Redesigning a nanobody against a tetratricopeptide repeat protein

The target is a tetratricopeptide repeat protein from Streptomyces, and the binder is a nanobody. Residues are numbered sequentially along each chain.

Target sequence: MSEHHSDWCLRCGHNHRHGPTGDLSGAIPLFEQTLSDTVRVLSEDHPDTLTARNNLACAYQSAGDLNQAIPLFEQTLSDTVRVLSEDHPDTLTARNNLAYAYQSAGDLNQAIPLFEQTLSDTVQVLGKVHPLTKAVRCAHVAACAQRAVDGPKMM
Starting nanobody: QVQLVESGGGLVQAGGSLRLSCVVSGSEFRILSAGWYRQAPGKQRELVAAIYSRGFTTYVDSVKGRFTISKDNAKKTVYLQMNSLKPEDTADYFCNLLLFGRRLESVWGQGTQVTVSS

Here is the predicted structure of the unmutated complex.
Amino acid sequence: MSEHHSDWCLRCGHNHRHGPTGDLSGAIPLFEQTLSDTVRVLSEDHPDTLTARNNLACAYQSAGDLNQAIPLFEQTLSDTVRVLSEDHPDTLTARNNLAYAYQSAGDLNQAIPLFEQTLSDTVQVLGKVHPLTKAVRCAHVAACAQRAVDGPKMM
Amino acid sequence: QVQLVESGGGLVQAGGSLRLSCVVSGSEFRILSAGWYRQAPGKQRELVAAIYSRGFTTYVDSVKGRFTISKDNAKKTVYLQMNSLKPEDTADYFCNLLLFGRRLESVWGQGTQVTVSS
Repeated sequence: MSEHHSDWCLRCGHNHRHGPTGDLSGAIPLFEQTLSDTVRVLSEDHPDTLTARNNLACAYQSAGDLNQAIPLFEQTLSDTVRVLSEDHPDTLTARNNLAYAYQSAGDLNQAIPLFEQTLSDTVQVLGKVHPLTKAVRCAHVAACAQRAVDGPKMM
Repeated sequence: QVQLVESGGGLVQAGGSLRLSCVVSGSEFRILSAGWYRQAPGKQRELVAAIYSRGFTTYVDSVKGRFTISKDNAKKTVYLQMNSLKPEDTADYFCNLLLFGRRLESVWGQGTQVTVSS
């Protein structure tokens, strides 16, 4: 899978359409407004609010702003675990998105174990051929290949 | 086995300060995120403050500028410094941690009561 195609589909967990070059800088204000509106109208814990936060995190990541993306992915994961459980399909998506954000930031020590645990759970919960399971497996392989190129960051 | 212990609550006069601590015991893990929640009598539990990797923090509007969340990863401790306390801050305060070790876990403490008088 191409890095460009996998990144967009995997990170969002939705069938989003992004610009061909990942031009999300103009869309970030819309995603910010959407999150603000869902929080005001619905609550922090509402499923639509969680979706809006995930979408904003994806937009930041596509714009290369991992310092803003990672906290939003961590917040989304924390909330989905609390509301749904560690291995709910939406939580598995949030786990994959966070692991990918860690990988994009070069933090393979966090990314790889999270991919490994997530892969194991997606196989068990969703099965080997499920699209999320395949996406996690592909991302895990890519992260391990990157570690081999960089050399182990030991300590 | 992971256990959370909150401490630092108590009775304080309006305008005073308290520092809450949330200490995690157990085997090898990292704190991926941490939050302090509060629940006043008859109300739903609400997020007060959270801290994430790389030091990003978020706060409910009513505590901004008065409360500071922080963590010490070496001591496996999360703090909430509460300054300029108001009677409406009276609640049970709970620590919630998202831990990554052998498994991903969301863990809650048992709570610590904060009462702000006058």

Nothing here has been measured in a lab: the structures are computed models, and each effect is called from how favorably a structure prediction model scores the interface.

Is the effect of Tyr52Leu plus Leu98Ile, one edit in CDR2 and one in CDR3, on affinity positive, negative, or null?

Result: Negative, and by a large predicted margin, so the starting design remains the best design so far. Before the edits, the binder's Tyr52 packs against the target's Pro71, Glu74 and Gln75, while its Leu98 sits against the target's Leu77, Ser78 and Val81. The variant has no reliable modelled pose, so its new contacts cannot be read. Leucine lacks tyrosine's aromatic ring and hydroxyl, which may matter here, but the two edits came together and neither can be blamed alone.

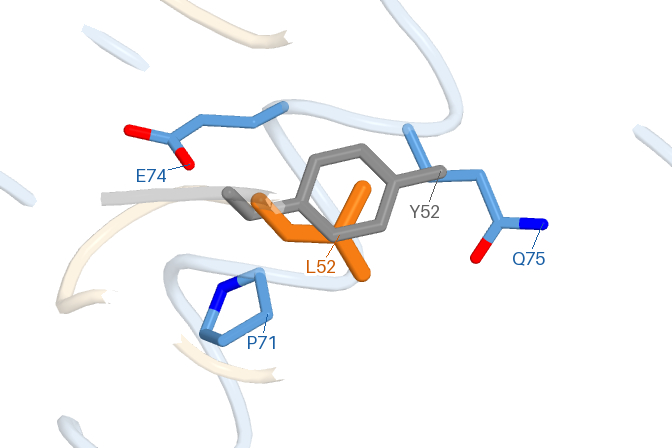
Close-up of Tyr52Leu, laid onto the earlier design's pose, with the old side chain in gray, the new one in orange and the target's Pro71, Glu74 and Gln75 in blue. Each close-up shows one of several predicted models, with close polar atoms joined by dashes; only those that persist from model to model count as bonds in the text.

What's the binding outcome of Gly101Ile, in CDR3?

Result: A reduction in predicted binding, plain rather than drastic, and the edit is dropped. Gly101 has no side chain to offer; its contribution is a hydrogen bond from its own backbone to the target's Gln117. With isoleucine there, the model no longer places the interface with confidence. A likely reason is that a bulky side chain restricts a stretch of backbone that glycine leaves small and flexible.

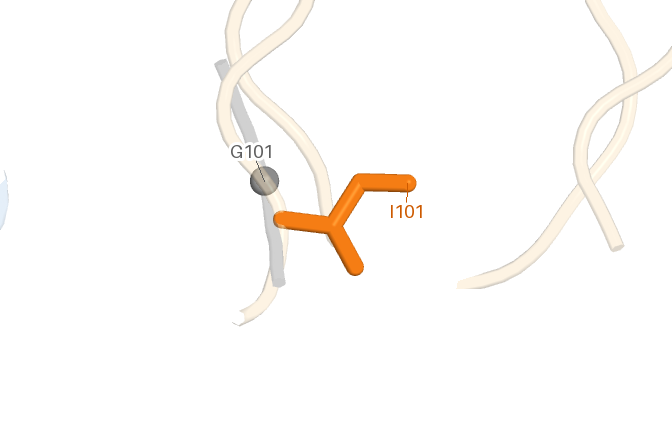
Close-up of Gly101Ile, with no target residue near enough to be drawn.

Is Ser33His, in CDR1, an upgrade over the best design so far for binding?

Result: No, it's a sideways move by prediction, and Ser33 stays. The serine only grazes the target's Ser78. Histidine reaches further, packing on the target's Gln75 and Ser78 and hydrogen bonding to Gln75. Elsewhere, the binder's Ser53 gains a hydrogen bond to the target's Tyr102 and its Ser106 packs on Arg82, but Tyr52 gives up its packing on Gln75. The gains may be partly offset by that loss; the contact list alone would have suggested something better than a tie.

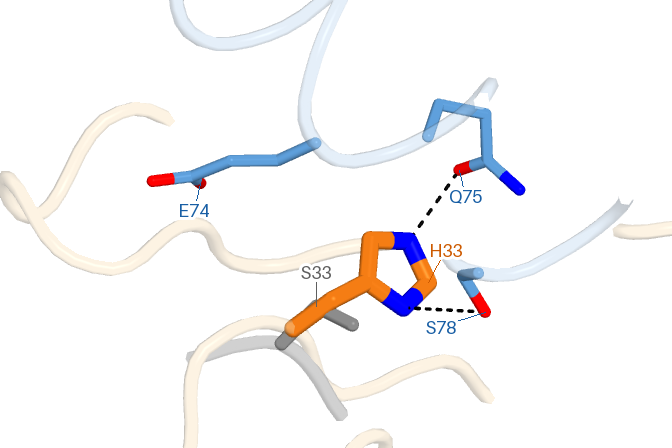
Close-up of Ser33His with the target's Glu74, Gln75 and Ser78.

What's the binding verdict on Leu32Pro, also in CDR1?

Result: Unfavorable: much weaker predicted binding, and the leucine is kept. Leu32 makes only light contact with the target's Glu74, Tyr102 and Gln110, so there is little direct packing to lose. The variant's pose is too uncertain to show what replaces it. Proline's rigid ring probably disturbs the shape of the loop, which would cost more than the side chain's own contacts.

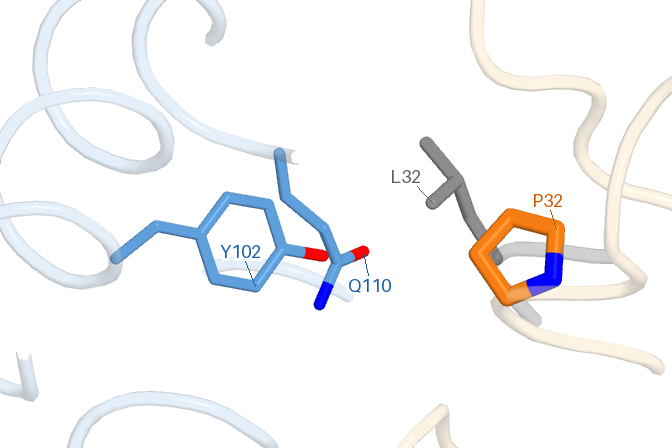
Close-up of Leu32Pro, laid onto the earlier design's pose, with the target's Tyr102 and Gln110.

Is the effect of Arg54Tyr, in CDR2, on affinity positive, negative, or null?

Result: Positive, a plain predicted gain, and Tyr54 is carried forward into the best design so far. The original arginine packs on the target's Ile70. Tyrosine keeps that contact, adds packing on the target's Tyr102 and forms a hydrogen bond to Asp107. An aromatic ring with a hydroxyl plausibly suits this spot because it can do both jobs, covering a greasy residue while satisfying a polar one.

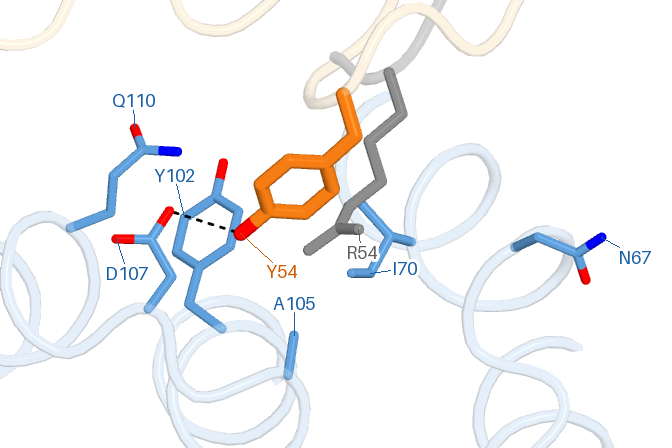
Close-up of Arg54Tyr with the target's Asn67, Ile70, Tyr102, Ala105, Asp107 and Gln110.

What's the binding outcome of Phe56Gly, near the end of CDR2?

Result: A reduction, and a large one by prediction; Phe56 stays. The phenylalanine packs against the target's Asn67 and Pro71. Glycine has no side chain with which to cover them, and the model finds no dependable arrangement for the variant. The likeliest cause is the loss of hydrophobic bulk, perhaps with added looseness in the loop.

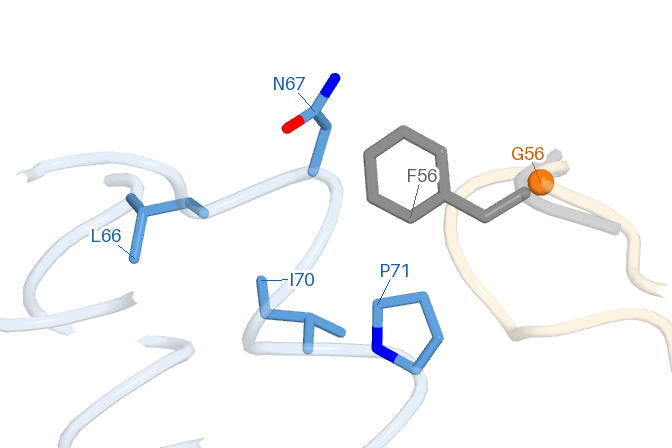
Close-up of Phe56Gly, laid onto the earlier design's pose, with the target's Leu66, Asn67, Ile70 and Pro71.

Is Leu32Ile, in CDR1, an upgrade over the best design so far for binding?

Result: Yes, it's an upgrade in the predictions, and Ile32 joins Tyr54 in the best design so far. The leucine touches the target's Glu74, Tyr102 and Gln110 only lightly, whereas isoleucine packs properly on Glu74. Further away, the backbone of the binder's Ser106 gains a hydrogen bond to the target's Glu86, while the backbone of Gly101 loses its bond to Gln117. Leucine and isoleucine are equally greasy and the same size, so the difference presumably lies in shape. These modest contact changes do not fully explain the gain.

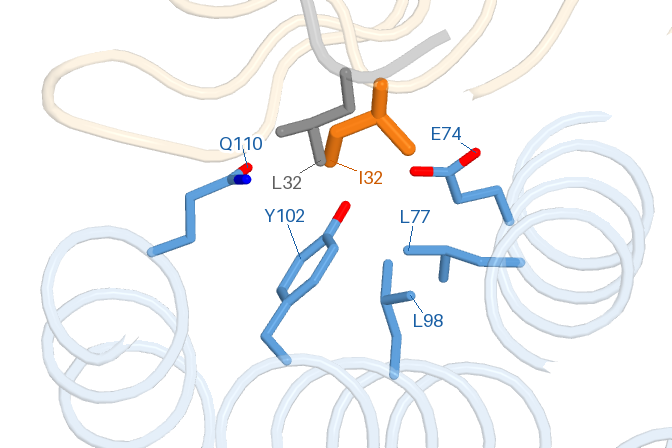
Close-up of Leu32Ile with the target's Glu74, Leu77, Leu98, Tyr102 and Gln110.

What's the binding verdict on Ser53Pro, in CDR2?

Result: Unfavorable: far weaker predicted binding, so Ser53 remains. This small serine holds the target's Glu74 twice, with one hydrogen bond from its backbone and another from its side chain. Proline has no hydroxyl and stiffens the backbone, so it is poorly equipped to keep either bond. The modelled pose is not trustworthy enough to show whether any contact survives.

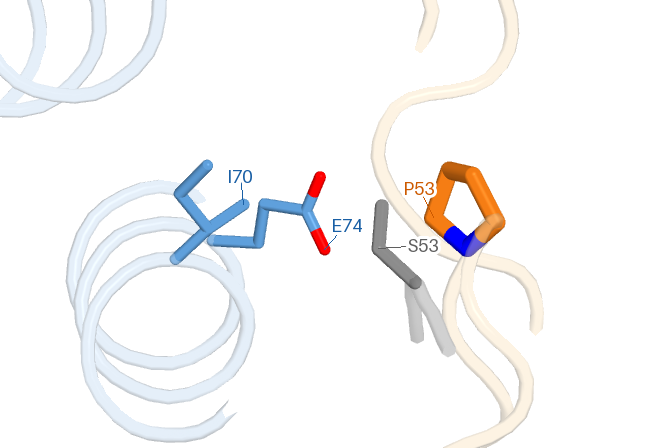
Close-up of Ser53Pro, laid onto the earlier design's pose, with the target's Ile70 and Glu74.

Is the effect of Arg103His plus Leu104Tyr, neighbors in CDR3, on affinity positive, negative, or null?

Result: Negative, strongly so in the predictions, and both edits are discarded. Arg103 packs on the target's Gln117 and forms a salt bridge with Asp121; His103 merely brushes Gln117. Tyr104 keeps Leu104's packing on the target's Leu77 and Arg95 and its backbone hydrogen bond to Gln117, and adds packing on Gln117. Nearby, however, the binder's Phe100 trades its contacts with Leu114 and Gln117 for one with Gln110, and Ser33 loses a hydrogen bond to Ser78. The lost salt bridge and the disturbed neighbor may both contribute, but this pair cannot separate them.

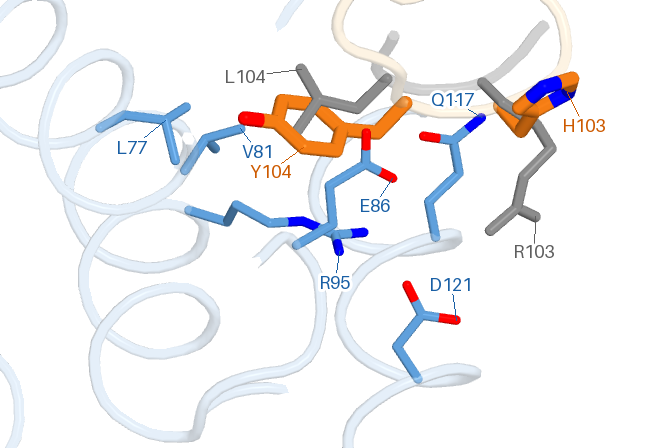
Close-up of Leu104Tyr and Arg103His with the target's Leu77, Val81, Glu86, Arg95, Gln117 and Asp121.

What's the binding outcome of Phe100Leu plus Ser106His, both in CDR3?

Result: An improvement in predicted binding, and both edits enter the best design so far. Leu100 packs on the same target residues as Phe100 did: Pro113, Leu114 and Gln117. His106 gives up Ser106's backbone hydrogen bond to Glu86, but its side chain now bonds to the backbone of the target's Ser78 and packs on Ser78, Val81 and Arg82.

Other binder residues shift too. Arg30 bonds to the backbone of Asn109, Gly101's backbone regains Gln117, and Arg103 forms a salt bridge with Glu86. In exchange, Ser33 loses its bond to Ser78, and the backbones of Arg102 and Leu104 lose theirs to Gln117. Histidine's greater reach is a plausible source of the gain, though the edits were never tested apart.

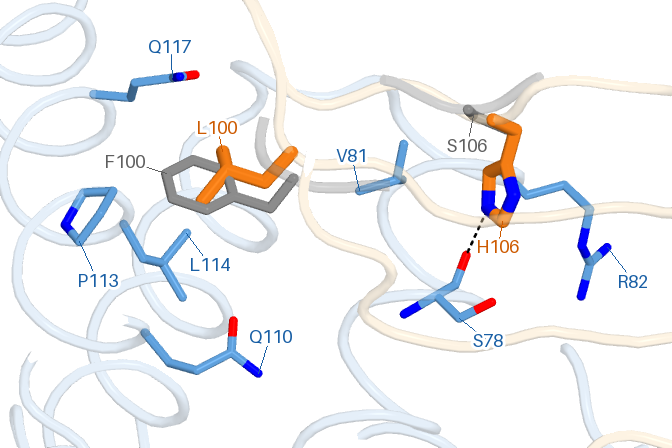
Close-up of Phe100Leu and Ser106His with the target's Ser78, Val81, Arg82, Gln110, Pro113, Leu114 and Gln117.

Is Tyr52His, in CDR2, an upgrade over the best design so far for binding?

Result: No, it's a downgrade, and the predicted drop is large; Tyr52 stays. Oddly, histidine packs on the same three target residues as tyrosine: Pro71, Glu74 and Gln75. The list of contacts therefore does not explain the fall. Histidine's ring is smaller and more polar than tyrosine's, so it may fill the same place less well.

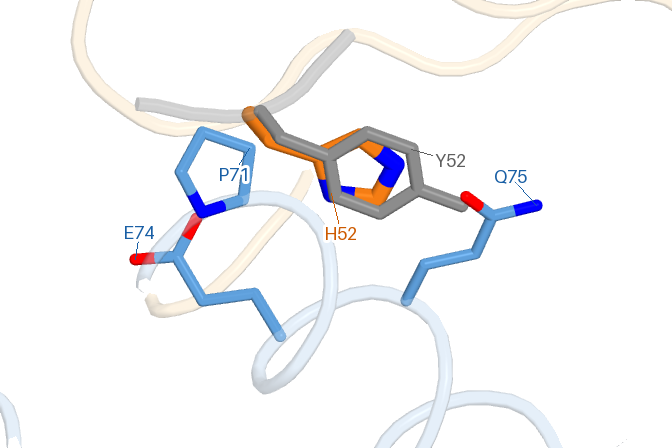
Close-up of Tyr52His with the target's Pro71, Glu74 and Gln75.

What's the binding verdict on Tyr54Glu, in CDR2?

Result: Unfavorable: much weaker predicted binding, and Tyr54 is retained. In the current design this tyrosine packs on the target's Asn67, Ile70 and Pro71. Glutamate swaps the aromatic ring for a negative charge, a poor match for the hydrophobic Ile70 and Pro71, which is probably why the model loses confidence in the interface.

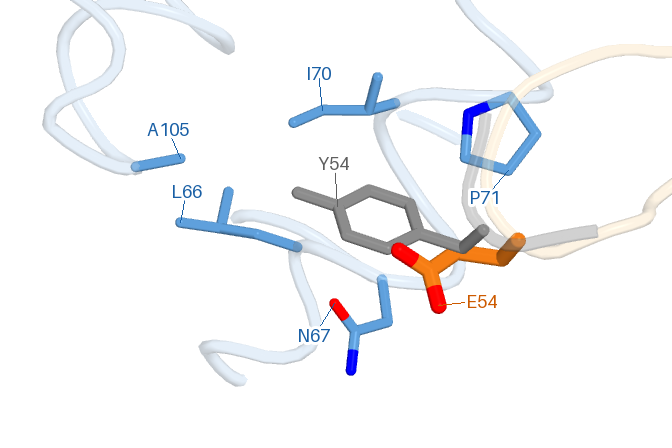
Close-up of Tyr54Glu with the target's Leu66, Asn67, Ile70, Pro71 and Ala105.

Is the effect of Leu98Ala plus Leu100Met, both in CDR3, on affinity positive, negative, or null?

Result: Negative, with a large predicted loss, so both leucines stay. Leu98 packs on the target's Leu77, Ser78 and Val81, and Leu100 on Pro113, Leu114 and Gln117. No firm pose emerges for the variant. Alanine removes much of leucine's hydrophobic bulk, while methionine is closer in size, which makes Leu98Ala the likelier culprit. That remains a guess, since the edits were made together.

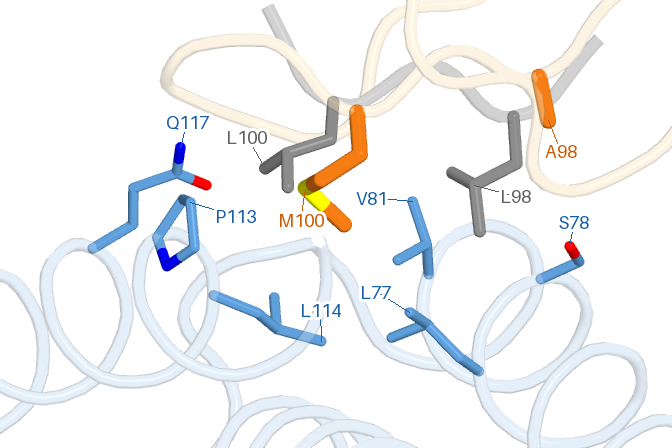
Close-up of Leu100Met and Leu98Ala with the target's Leu77, Ser78, Val81, Pro113, Leu114 and Gln117.

What's the binding outcome of Arg102Phe, in CDR3?

Result: No meaningful shift is predicted, and Arg102 is kept. Arginine and phenylalanine are very different side chains, yet each only skims the target's Gln117. With so little contact before or after, the identity of this side chain seems to matter little.

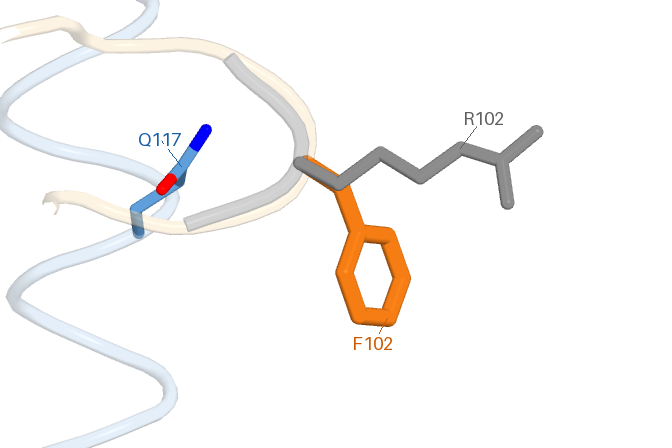
Close-up of Arg102Phe with the target's Gln117.

Is Tyr52Gly, in CDR2, an upgrade over the best design so far for binding?

Result: No, it's a downgrade, again a large one by prediction, and the tyrosine survives. Glycine takes away the whole side chain that covers the target's Pro71, Glu74 and Gln75, and the model cannot settle on a pose. The lost aromatic bulk is the simplest explanation.

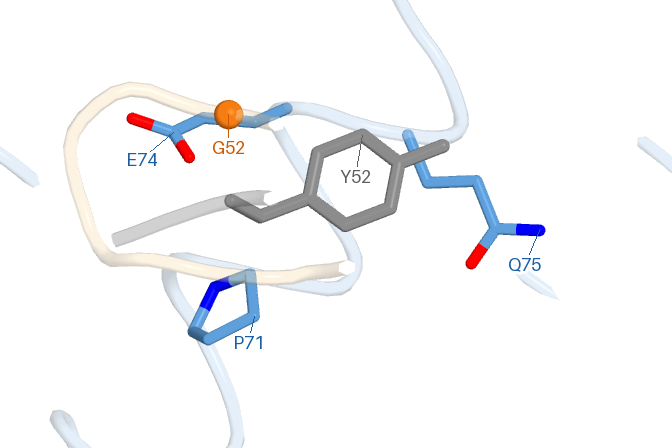
Close-up of Tyr52Gly with the target's Pro71, Glu74 and Gln75.

What's the binding verdict on Ile32Lys, in CDR1?

Result: Unfavorable: far weaker predicted binding, so Ile32 stays. Isoleucine packs on the target's Glu74, and a positive lysine might look like a natural partner for that acid. The prediction disagrees, and its uncertain pose shows no salt bridge to count on. Perhaps a long, charged side chain is costly to place where a compact greasy one sits.

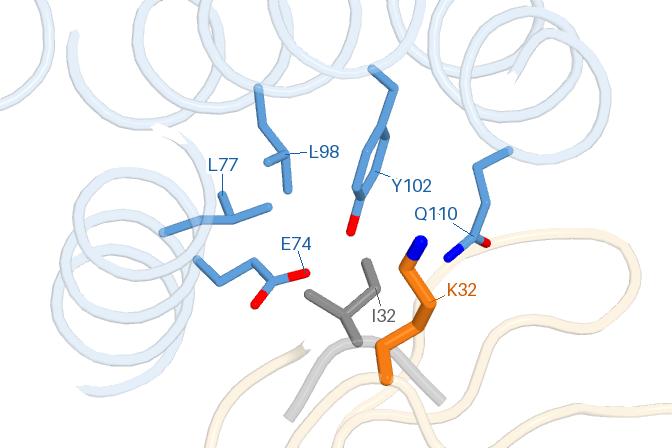
Close-up of Ile32Lys, laid onto the earlier design's pose, with the target's Glu74, Leu77, Leu98, Tyr102 and Gln110.

Is the effect of Tyr52Gln plus Tyr54Val, both in CDR2, on affinity positive, negative, or null?

Result: Negative, by a wide predicted margin, and both tyrosines remain. Together they cover the target's Asn67, Ile70, Pro71, Glu74 and Gln75. The variant removes both aromatic rings at once, leaving a polar chain and a small greasy one, and its interface is not confidently modelled. The loss of aromatic surface fits the result, but the share due to each edit is unknown.

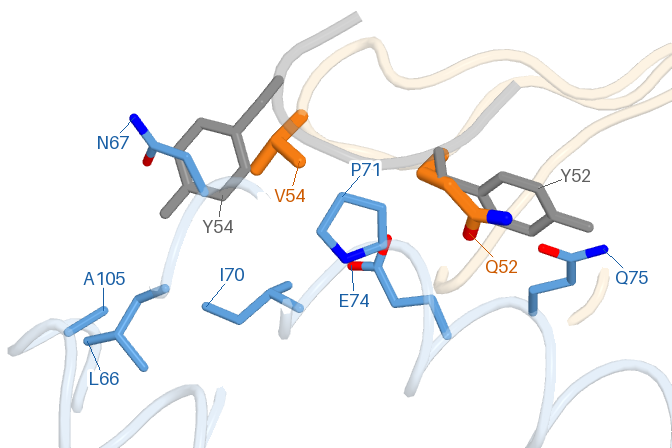
Close-up of Tyr52Gln and Tyr54Val, laid onto the earlier design's pose, with the target's Leu66, Asn67, Ile70, Pro71, Glu74, Gln75 and Ala105.

What's the binding outcome of Phe56Val, in CDR2?

Result: No meaningful shift in predicted binding, so Phe56 is left in place. Both side chains pack on the target's Pro71. Valine is smaller and not aromatic, but it is still hydrophobic, and that appears to be enough here.

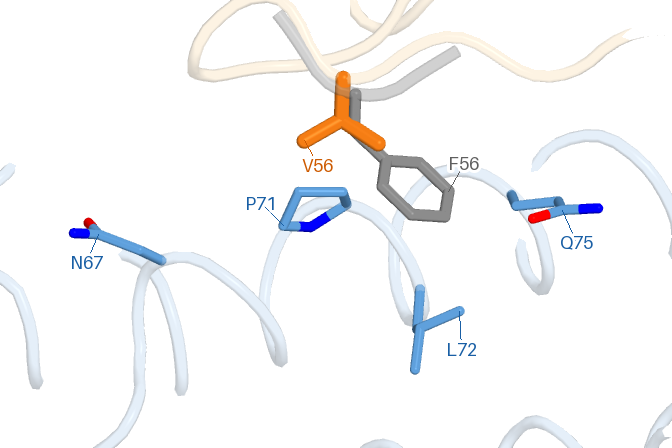
Close-up of Phe56Val with the target's Asn67, Pro71, Leu72 and Gln75.

The overall best design carries four edits, Leu32Ile, Arg54Tyr, Phe100Leu and Ser106His, and its predicted improvement over the start is large.

Final nanobody: QVQLVESGGGLVQAGGSLRLSCVVSGSEFRIISAGWYRQAPGKQRELVAAIYSYGFTTYVDSVKGRFTISKDNAKKTVYLQMNSLKPEDTADYFCNLLLLGRRLEHVWGQGTQVTVSS

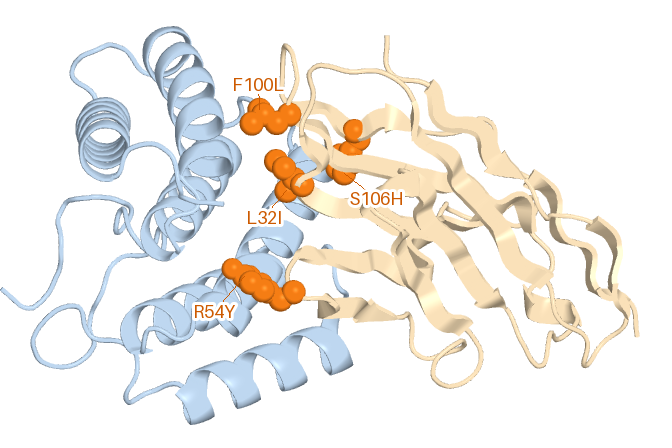
The whole final complex, with the target in pale blue, the binder in pale orange and the side chains that differ from the start as orange spheres.

What the predictions favor for this target is a CDR2 that lays aromatic side chains on the surface around Asn67, Ile70, Pro71, Glu74 and Gln75. Position 52 is the strictest: tyrosine beats histidine and glycine when each is tested alone, and variants with leucine or glutamine there also fail, though alongside other edits. Position 54 favors tyrosine over arginine, and a negative charge is best avoided. Position 56 needs hydrophobic cover, but not necessarily an aromatic ring: valine does as well as phenylalanine, while glycine does badly. Between them, Ser53 is worth keeping for its paired hydrogen bonds to Glu74, and proline should be avoided.

In CDR1, position 32 favors a compact greasy residue, isoleucine over leucine, and tolerates neither proline nor lysine. Position 33 appears indifferent to histidine.

In CDR3, leucines at 98 and 100 cover two hydrophobic patches, one around Leu77 and Val81 and the other around Pro113 and Leu114. Trimming them looks risky, although they were only changed in company. Gly101 is best left as glycine. Arg103, with an acidic partner on the target, and Leu104 are safer unchanged, though only their joint replacement was tried. Histidine at 106 looks useful beside Ser78, Val81 and Arg82, with the credit shared with Leu100. Position 102 barely meets the target and seems freer to vary.